A leucine on a strand of the target, a probable inosine/xanthosine triphosphatase, offers a greasy foothold amid a site rich in lysine and arginine. A 64-residue minibinder is modelled against this surface. Every structure and binding effect here is a computed prediction, not a measurement.

Target: MSAEPFKKSAVTVLVGSANPVKIESVRASFALYYKNVRVLPVSVESGVGIQPVGAETFIGAENRADALFRKNRSKKLGADFFAGIEGGIINLHGRWLSFGGVCIRDSAGRKGFGSSAMFELPGSVVKELLAGTELGDVMDKIQNGHNTKQKHGAVGFFTKGRIDRKKFYESGIIAALIPFLNRELFDGRA

Starting binder, the first lead: MKKKLKELNPIEFETDDKEFAKEIIKSFKKYAKDLKNDGYNVDRIEIEYFKGGRRLKLSIYVYE

Predicted complex (target, then binder):
């Protein structure tokens, strides 16, 4: 890995969420490649439903990144990257999986997509999600029914604490950075 | 016990748009509120103004 971009770069990243886990995941992921990372939470809409399904997850992430870019231009913030992160579910081969979809856009309009790991959801959970209940609310019901004193996000609860949400989102954010880290290969100039 | 007060992820930006600044402050307050809900021991939030109000620094202080 080259130390030069890391040493010479300072970046501002707009993130379309005030969620602390997403903010910290963005900061930590960018900090692997830039030495002076600032992350600014900016409220934007996803343009998709409360519980995105399949491609809606990436459409919502992209819509957030695009809205952040437009706010950056109109407000002249001078930010460098615009990160949209959307939780969703997808049916693959007859099984319902939960995941986080990520779209990162830069000021030049280049986009990168990535996702967290996917994990299978119980049918009872999926039923509630498809009926319009947010995953967080479903998880609150389950955790209350188990009389737990600590709240976890879905991935934390179902992995018995082995996967935390920060690392969960970090993998998707790092993956979404691939086109920016490998510009010549993605531009066809390699 | 050595509880340390830590400045968590300070945010600085410049804007001439007062309405946008208010929007960012609202998002920052929600961020801090959600930190409390996630179990962080949040001590306080600070909003500092510089350059006649065109530059803001937003900070959250937590105990580790």

Substitutions are always in the binder, and each step modifies the current lead.

In the binder's helix, Phe20 rests on target Lys75 and Leu77, and Leu35 on Pro20. What does F20N/L35I do?

Result: It is predicted to bind worse, with no reliable pose. Small, polar asparagine probably cannot replace the ring's nonpolar surface, though Ile35 may contribute.

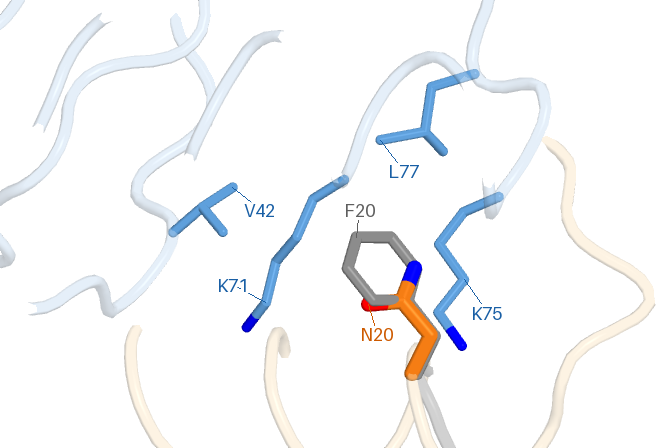
F20N near target Lys75 and Leu77, with the old side chain gray, the new one orange and target residues blue. The close-ups each come from a single predicted structure, whose polar contacts are dashed; some don't hold up in repeat predictions, and the text doesn't count them.

Binder Ile11, on the first strand, lies against target Leu40 and Pro41. How does I11N/F20Y fare, keeping a ring beside Lys75 and Leu77?

Result: The variant is predicted to bind worse and finds no convincing placement. Both changes bring polar groups to nonpolar contacts, so either could be responsible.

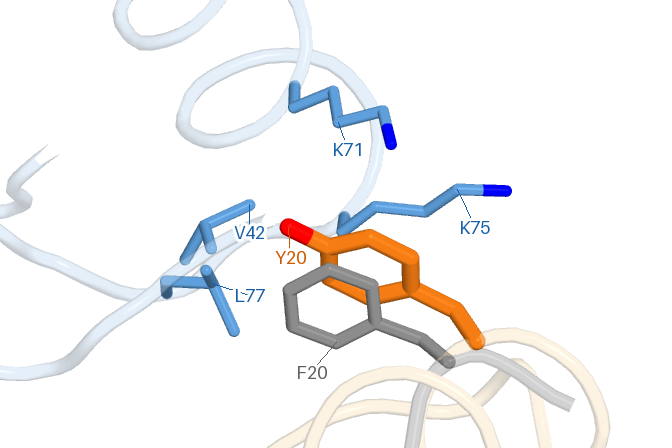
F20Y with target Val42, Lys75 and Leu77.

Binder Glu23 forms a salt bridge with target Lys71, and Ser27 sits against Pro41. What follows from E23D/S27L?

Result: Binding is predicted to be worse, and the pose is uncertain. Aspartate may fall short of the lysine, or leucine may crowd the proline.

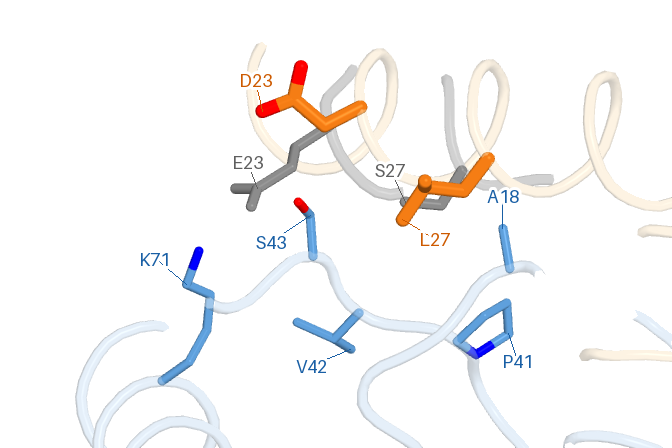
E23D/S27L near target Pro41 and Lys71.

Binder Tyr31 covers target Pro20 and Ile23 and hydrogen-bonds to Glu24, while Ser27 meets Pro41 and Leu35 meets Pro20. What about S27W/Y31W/L35I?

Result: This design is predicted to bind worse, without a dependable pose. Tryptophans a helical turn apart may be too bulky, and tyrosine's hydroxyl is gone.

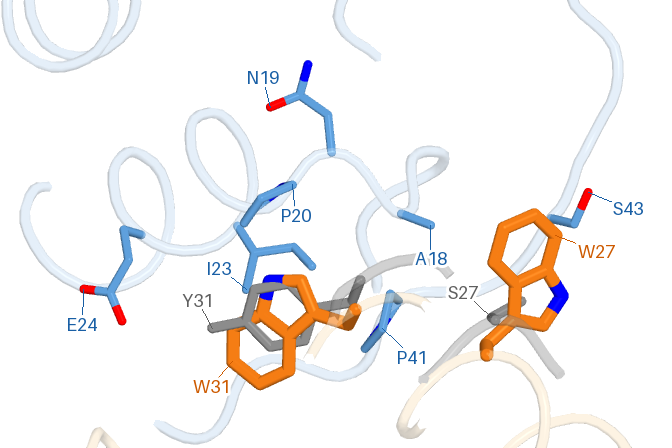
S27W and Y31W around target Pro20, Glu24 and Pro41.

Binder Glu14 grazes target Leu77, which Phe20 contacts along with Lys75. How does E14M/F20H compare?

Result: It is predicted to bind worse, with no settled pose. Histidine's smaller, more polar ring may suit this patch poorly, though methionine's share is unknown.

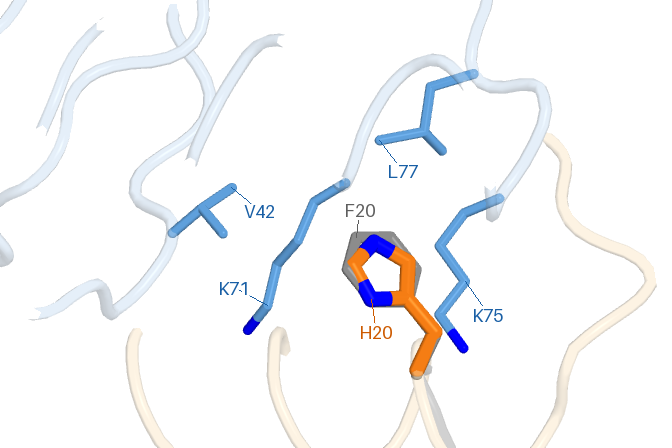
F20H beside target Lys75 and Leu77.

Binder Glu12 brushes target Arg38, and loop residue Asp17 makes a salt bridge with Lys75. What happens with E12Y/D17Y?

Result: The prediction is for worse binding and no trustworthy pose. Removing acids beside basic target residues plausibly costs electrostatic attraction.

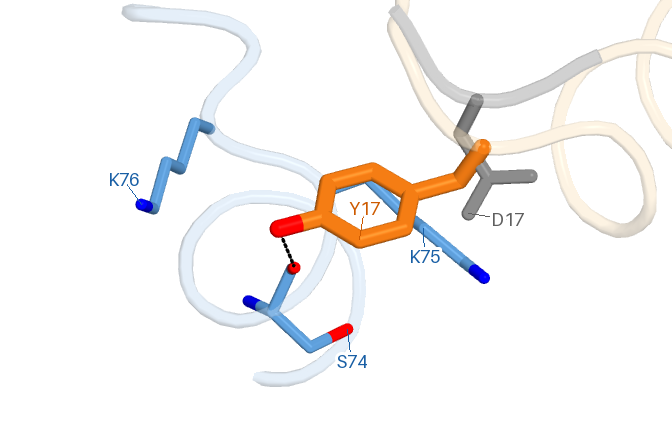
D17Y near target Lys75 and Lys76.

Binder Pro10, on the first strand, and Ile60, on the third, make no lasting target contact, while loop residue Thr15 skims Lys75. What does P10G/T15V/I60V bring?

Result: It is predicted to bind far better and becomes the current lead. Gly10 only grazes Arg38, and neither valine holds a target contact. Elsewhere, binder Glu7 gains a salt bridge to Arg38, Asn9 meets Arg27, and Ile11 reaches Thr12. Removing proline may let the strand settle against the target, but no substitution is tested alone.

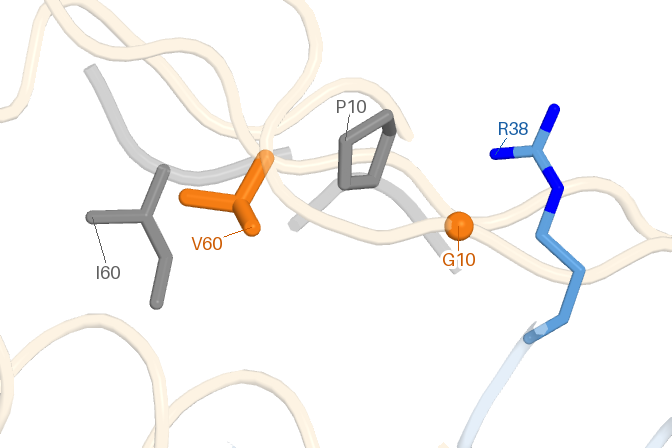
P10G and I60V, shown with target Arg38.

Binder Tyr31 now touches target Ala18, Pro20 and Ile23 and bonds to Glu24, while Asp38, in the same helix, brushes Pro20 and Val21. What is the effect of Y31W/D38A?

Result: The variant is predicted to bind far worse, and its placement becomes unreliable. Y31W again accompanies a loss, suggesting that tyrosine's shape and hydroxyl matter, although Ala38 also removes a charge.

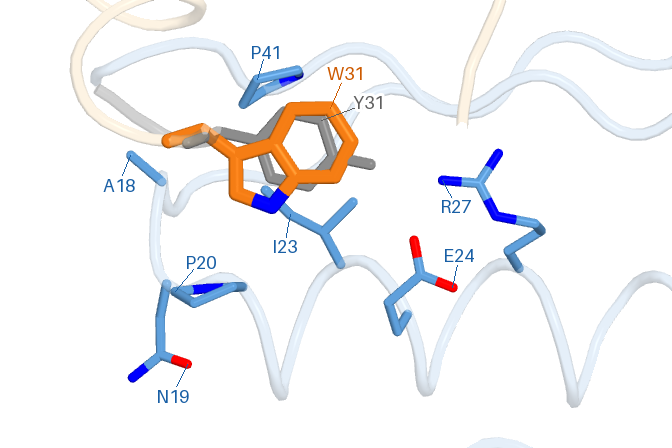
Y31W among target Ala18, Pro20, Ile23 and Glu24.

Binder Gly10 lies lightly against target Arg38, and helical Lys30 rests on Ala18. How does G10A/K30I do?

Result: It is predicted to bind far worse. Both new residues keep the old contacts, which leaves the drop unexplained.

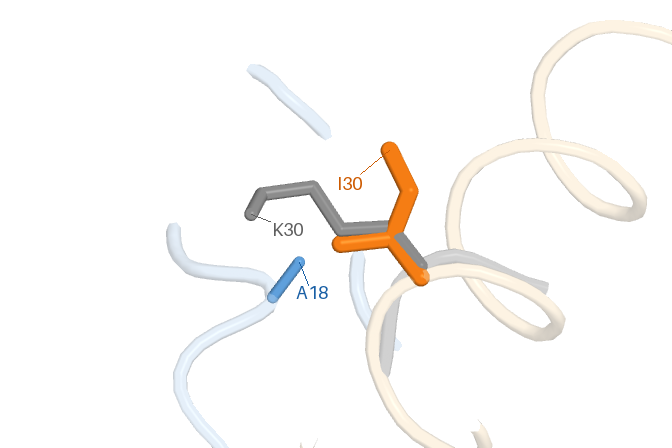
K30I beside target Ala18.

Binder Glu7 pairs with target Arg38, and helical Phe28 leans on Pro41. Where does E7M/F28Y lead?

Result: Predicted binding is worse. Met7 loses the salt bridge, and Tyr28 leaves Pro41 to graze Ala18. Binder Ile11 also loses Thr12 and Phe20 loses Lys71, suggesting a wider shift.

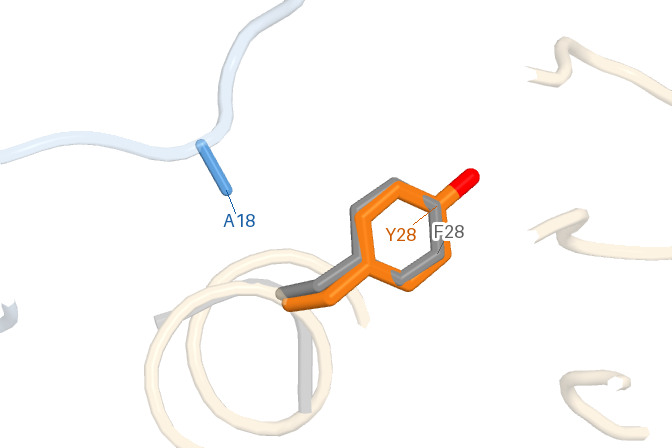
F28Y with target Ala18.

Binder Ile24, in the helix, sits on target Leu40 and Val42, while Asp38 only skirts Pro20 and Val21. What comes of I24L/D38E?

Result: This pair is predicted to bind better and is carried forward. Leu24 keeps the same partners, and binder Tyr31 gains Pro41. Glu38 settles on Pro20 and Val21 and forms a salt bridge with Arg165. Its extra reach is a plausible reason, though leucine may help too.

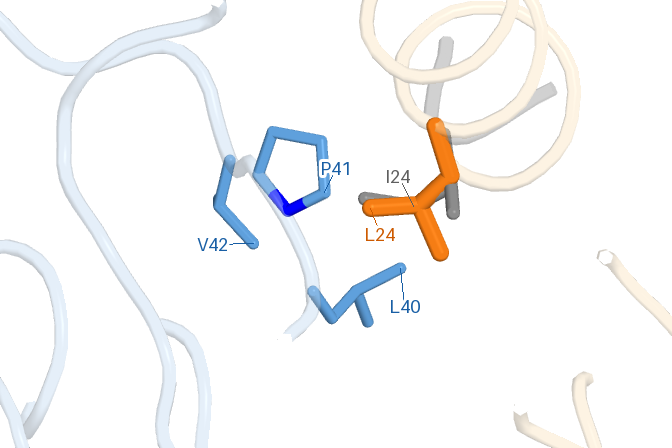
I24L against target Leu40, Pro41 and Val42.

Binder Glu38 contacts target Pro20, Val21 and Arg165, and loop residue Tyr40 lies on Glu24. What does E38D/Y40K do?

Result: It is predicted to bind far worse. Asp38 merely brushes Pro20, Lys40 holds no target contact, and binder Tyr31 loses Ala18 and Pro41. Length at position 38 and a ring at 40 may both count.

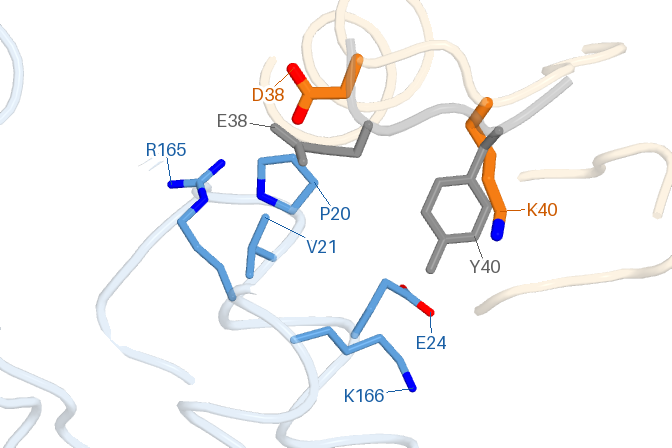
E38D/Y40K near target Pro20, Val21, Glu24 and Arg165.

On the first strand, binder Leu8 rests on target Glu24 and Arg27, with a backbone hydrogen bond to the latter. Helical Asp34 touches Pro20. How does L8F/D34S fare?

Result: Far worse binding is predicted. Ser34 keeps Pro20, but Phe8 retains only Glu24, although binder Asn9 gains a hydrogen bond to Arg27. The ring may displace the strand.

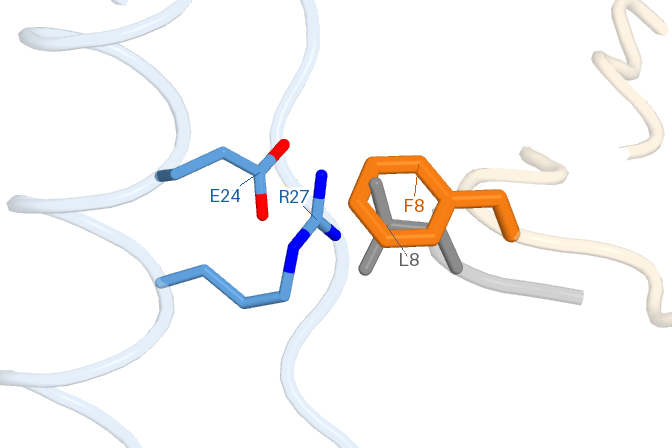
L8F with target Glu24 and Arg27.

Binder Phe20 spans target Val42, Lys71, Lys75 and Leu77, Glu23 pairs with Lys71, and Leu24 covers Leu40 and Val42. What about F20V/E23P/L24P?

Result: The design is predicted to bind far worse, with no credible pose. Consecutive prolines probably break the helix, and valine offers much less surface than phenylalanine.

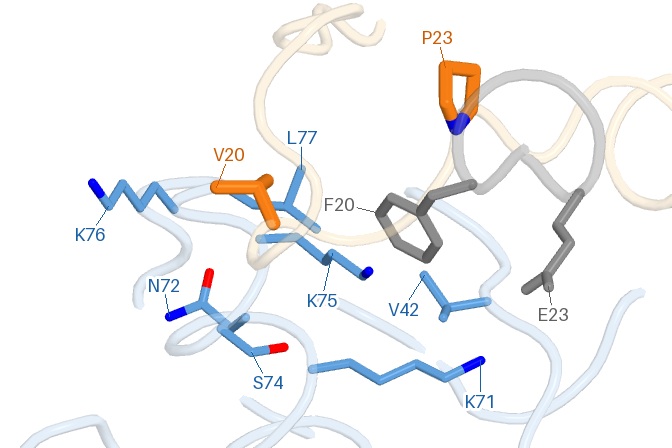
F20V and E23P near target Val42, Lys71, Lys75 and Leu77.

Binder Asn9 touches target Arg27 and Val39 and hydrogen-bonds to the Val39 backbone, while Leu35 rests on Pro20. What follows from N9F/L35M?

Result: It is predicted to bind far worse. Met35 keeps Pro20, and Phe9 lies on Val39 and Leu40 without the hydrogen bond. Binder Leu8 loses its hold on Glu24 and Arg27, suggesting that asparagine helps position the strand.

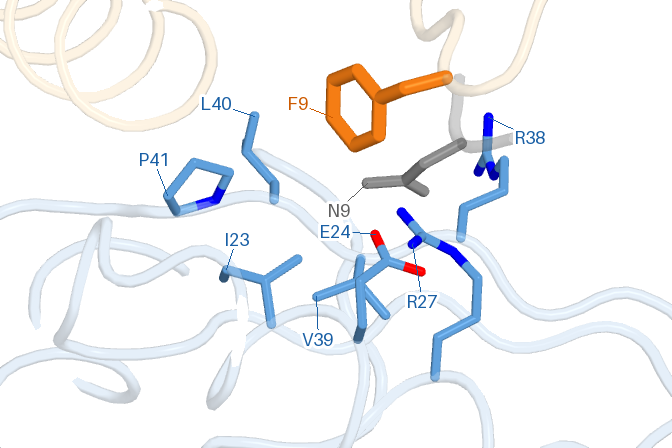
N9F among target Arg27, Val39 and Leu40.

Binder Ile11 contacts target Thr12, Arg38 and Leu40, while loop residue Lys51 has no steady partner on the target. How does I11V/K51D compare?

Result: The variant is predicted to bind better and becomes the current lead. Val11 keeps Arg38 and Leu40, and Asp51 stays out of contact. Binder Asp16 now meets Lys75 and forms a salt bridge with Lys76, while Tyr31 loses Pro41. A subtle repositioning or a more negative binder could explain the gain.

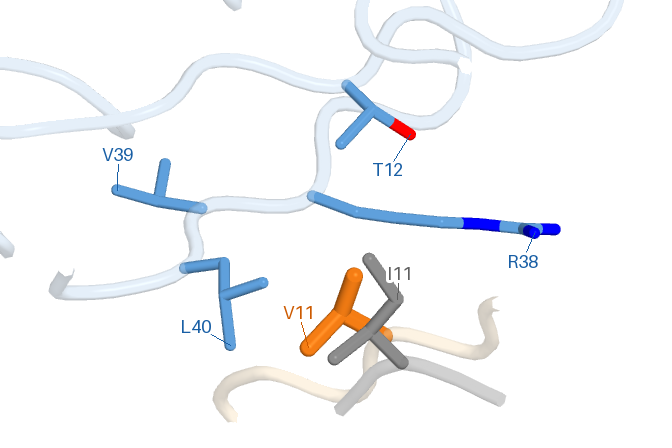
I11V with target Thr12, Arg38 and Leu40.

Binder Leu8 holds target Glu24 and Arg27, while Glu23 now only brushes Lys71. What happens with L8E/E23K?

Result: Binding is predicted to be far worse, and the pose is unresolved. Glu8 could repel target Glu24, and Lys23 could repel Lys71.

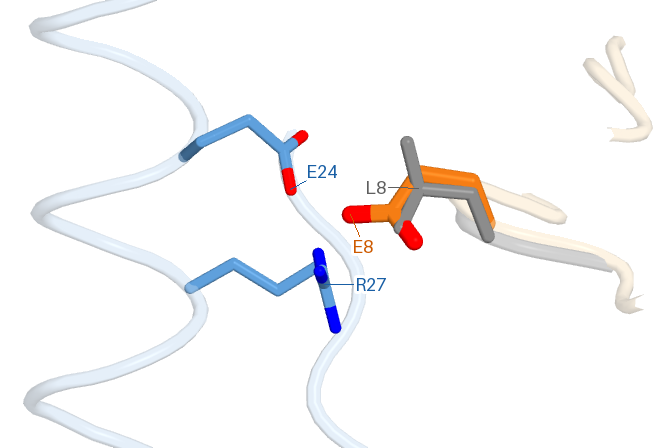
L8E beside target Glu24 and Arg27.

Binder Gly10 grazes target Arg38, and Phe13, on the same strand, covers Leu40 and Leu77. What does G10Y/F13R do?

Result: It is predicted to bind far worse despite new contacts. Tyr10 lies on Arg38, and Arg13 hydrogen-bonds to Thr12 and the Leu77 backbone but leaves Leu40. Binder Val11 loses Arg38, and Asp16 no longer rests on Lys75 and Lys76. The polar bonds may not repay the lost packing.

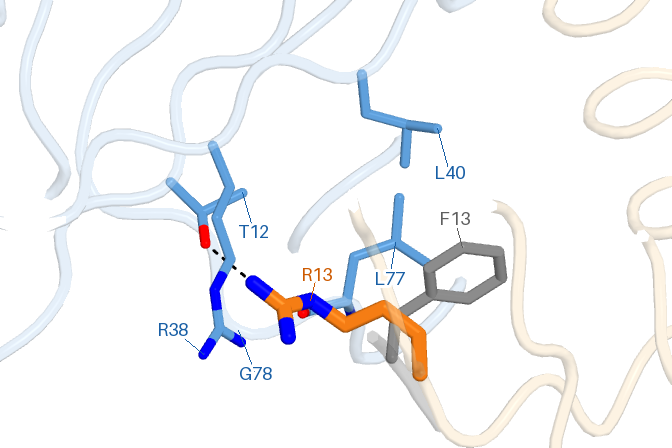
F13R among target Thr12, Leu40 and Leu77.

The best design carries P10G/I11V/T15V/I24L/D38E/K51D/I60V. It has a confidently modelled interface and is predicted to bind far better than the start.

Final binder: MKKKLKELNGVEFEVDDKEFAKELIKSFKKYAKDLKNEGYNVDRIEIEYFDGGRRLKLSVYVYE

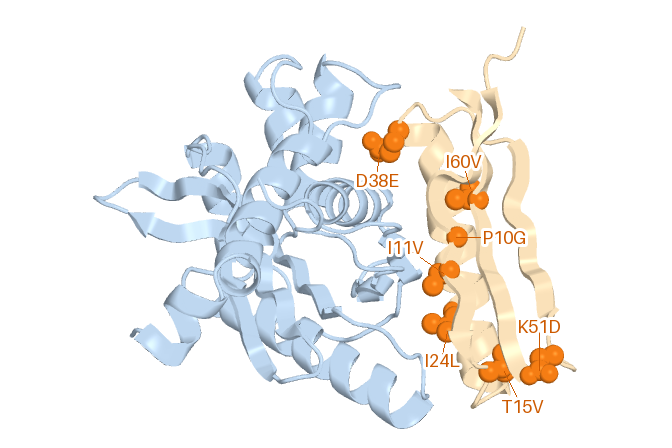
The final complex, with the target pale blue, the binder pale orange and side chains differing from the start as orange spheres.

Because substitutions come in groups, preferences at single positions remain inferences. The predictions favor nonpolar cover for target Leu40, Val42 and Leu77, supplied by binder Val11, Phe13, Phe20 and Leu24, with small Ser27 and aromatic Phe28 against Pro41. Along the strand, they favor Leu8 and Asn9 for hydrogen bonds to target Arg27 and Val39, followed by glycine at 10.

Around target Pro20, Val21 and Glu24, they favor binder Tyr31, Leu35, Tyr40 and glutamate at 38, though its Arg165 salt bridge is not a steady feature of the final model. Acids at binder positions 16 and 17 suit target Lys76 and Lys75. The predictions argue against extra bulk at 8, 9, 10, 27 and 31, polar groups in the nonpolar patch, positive charge facing the lysines, and prolines in the helix.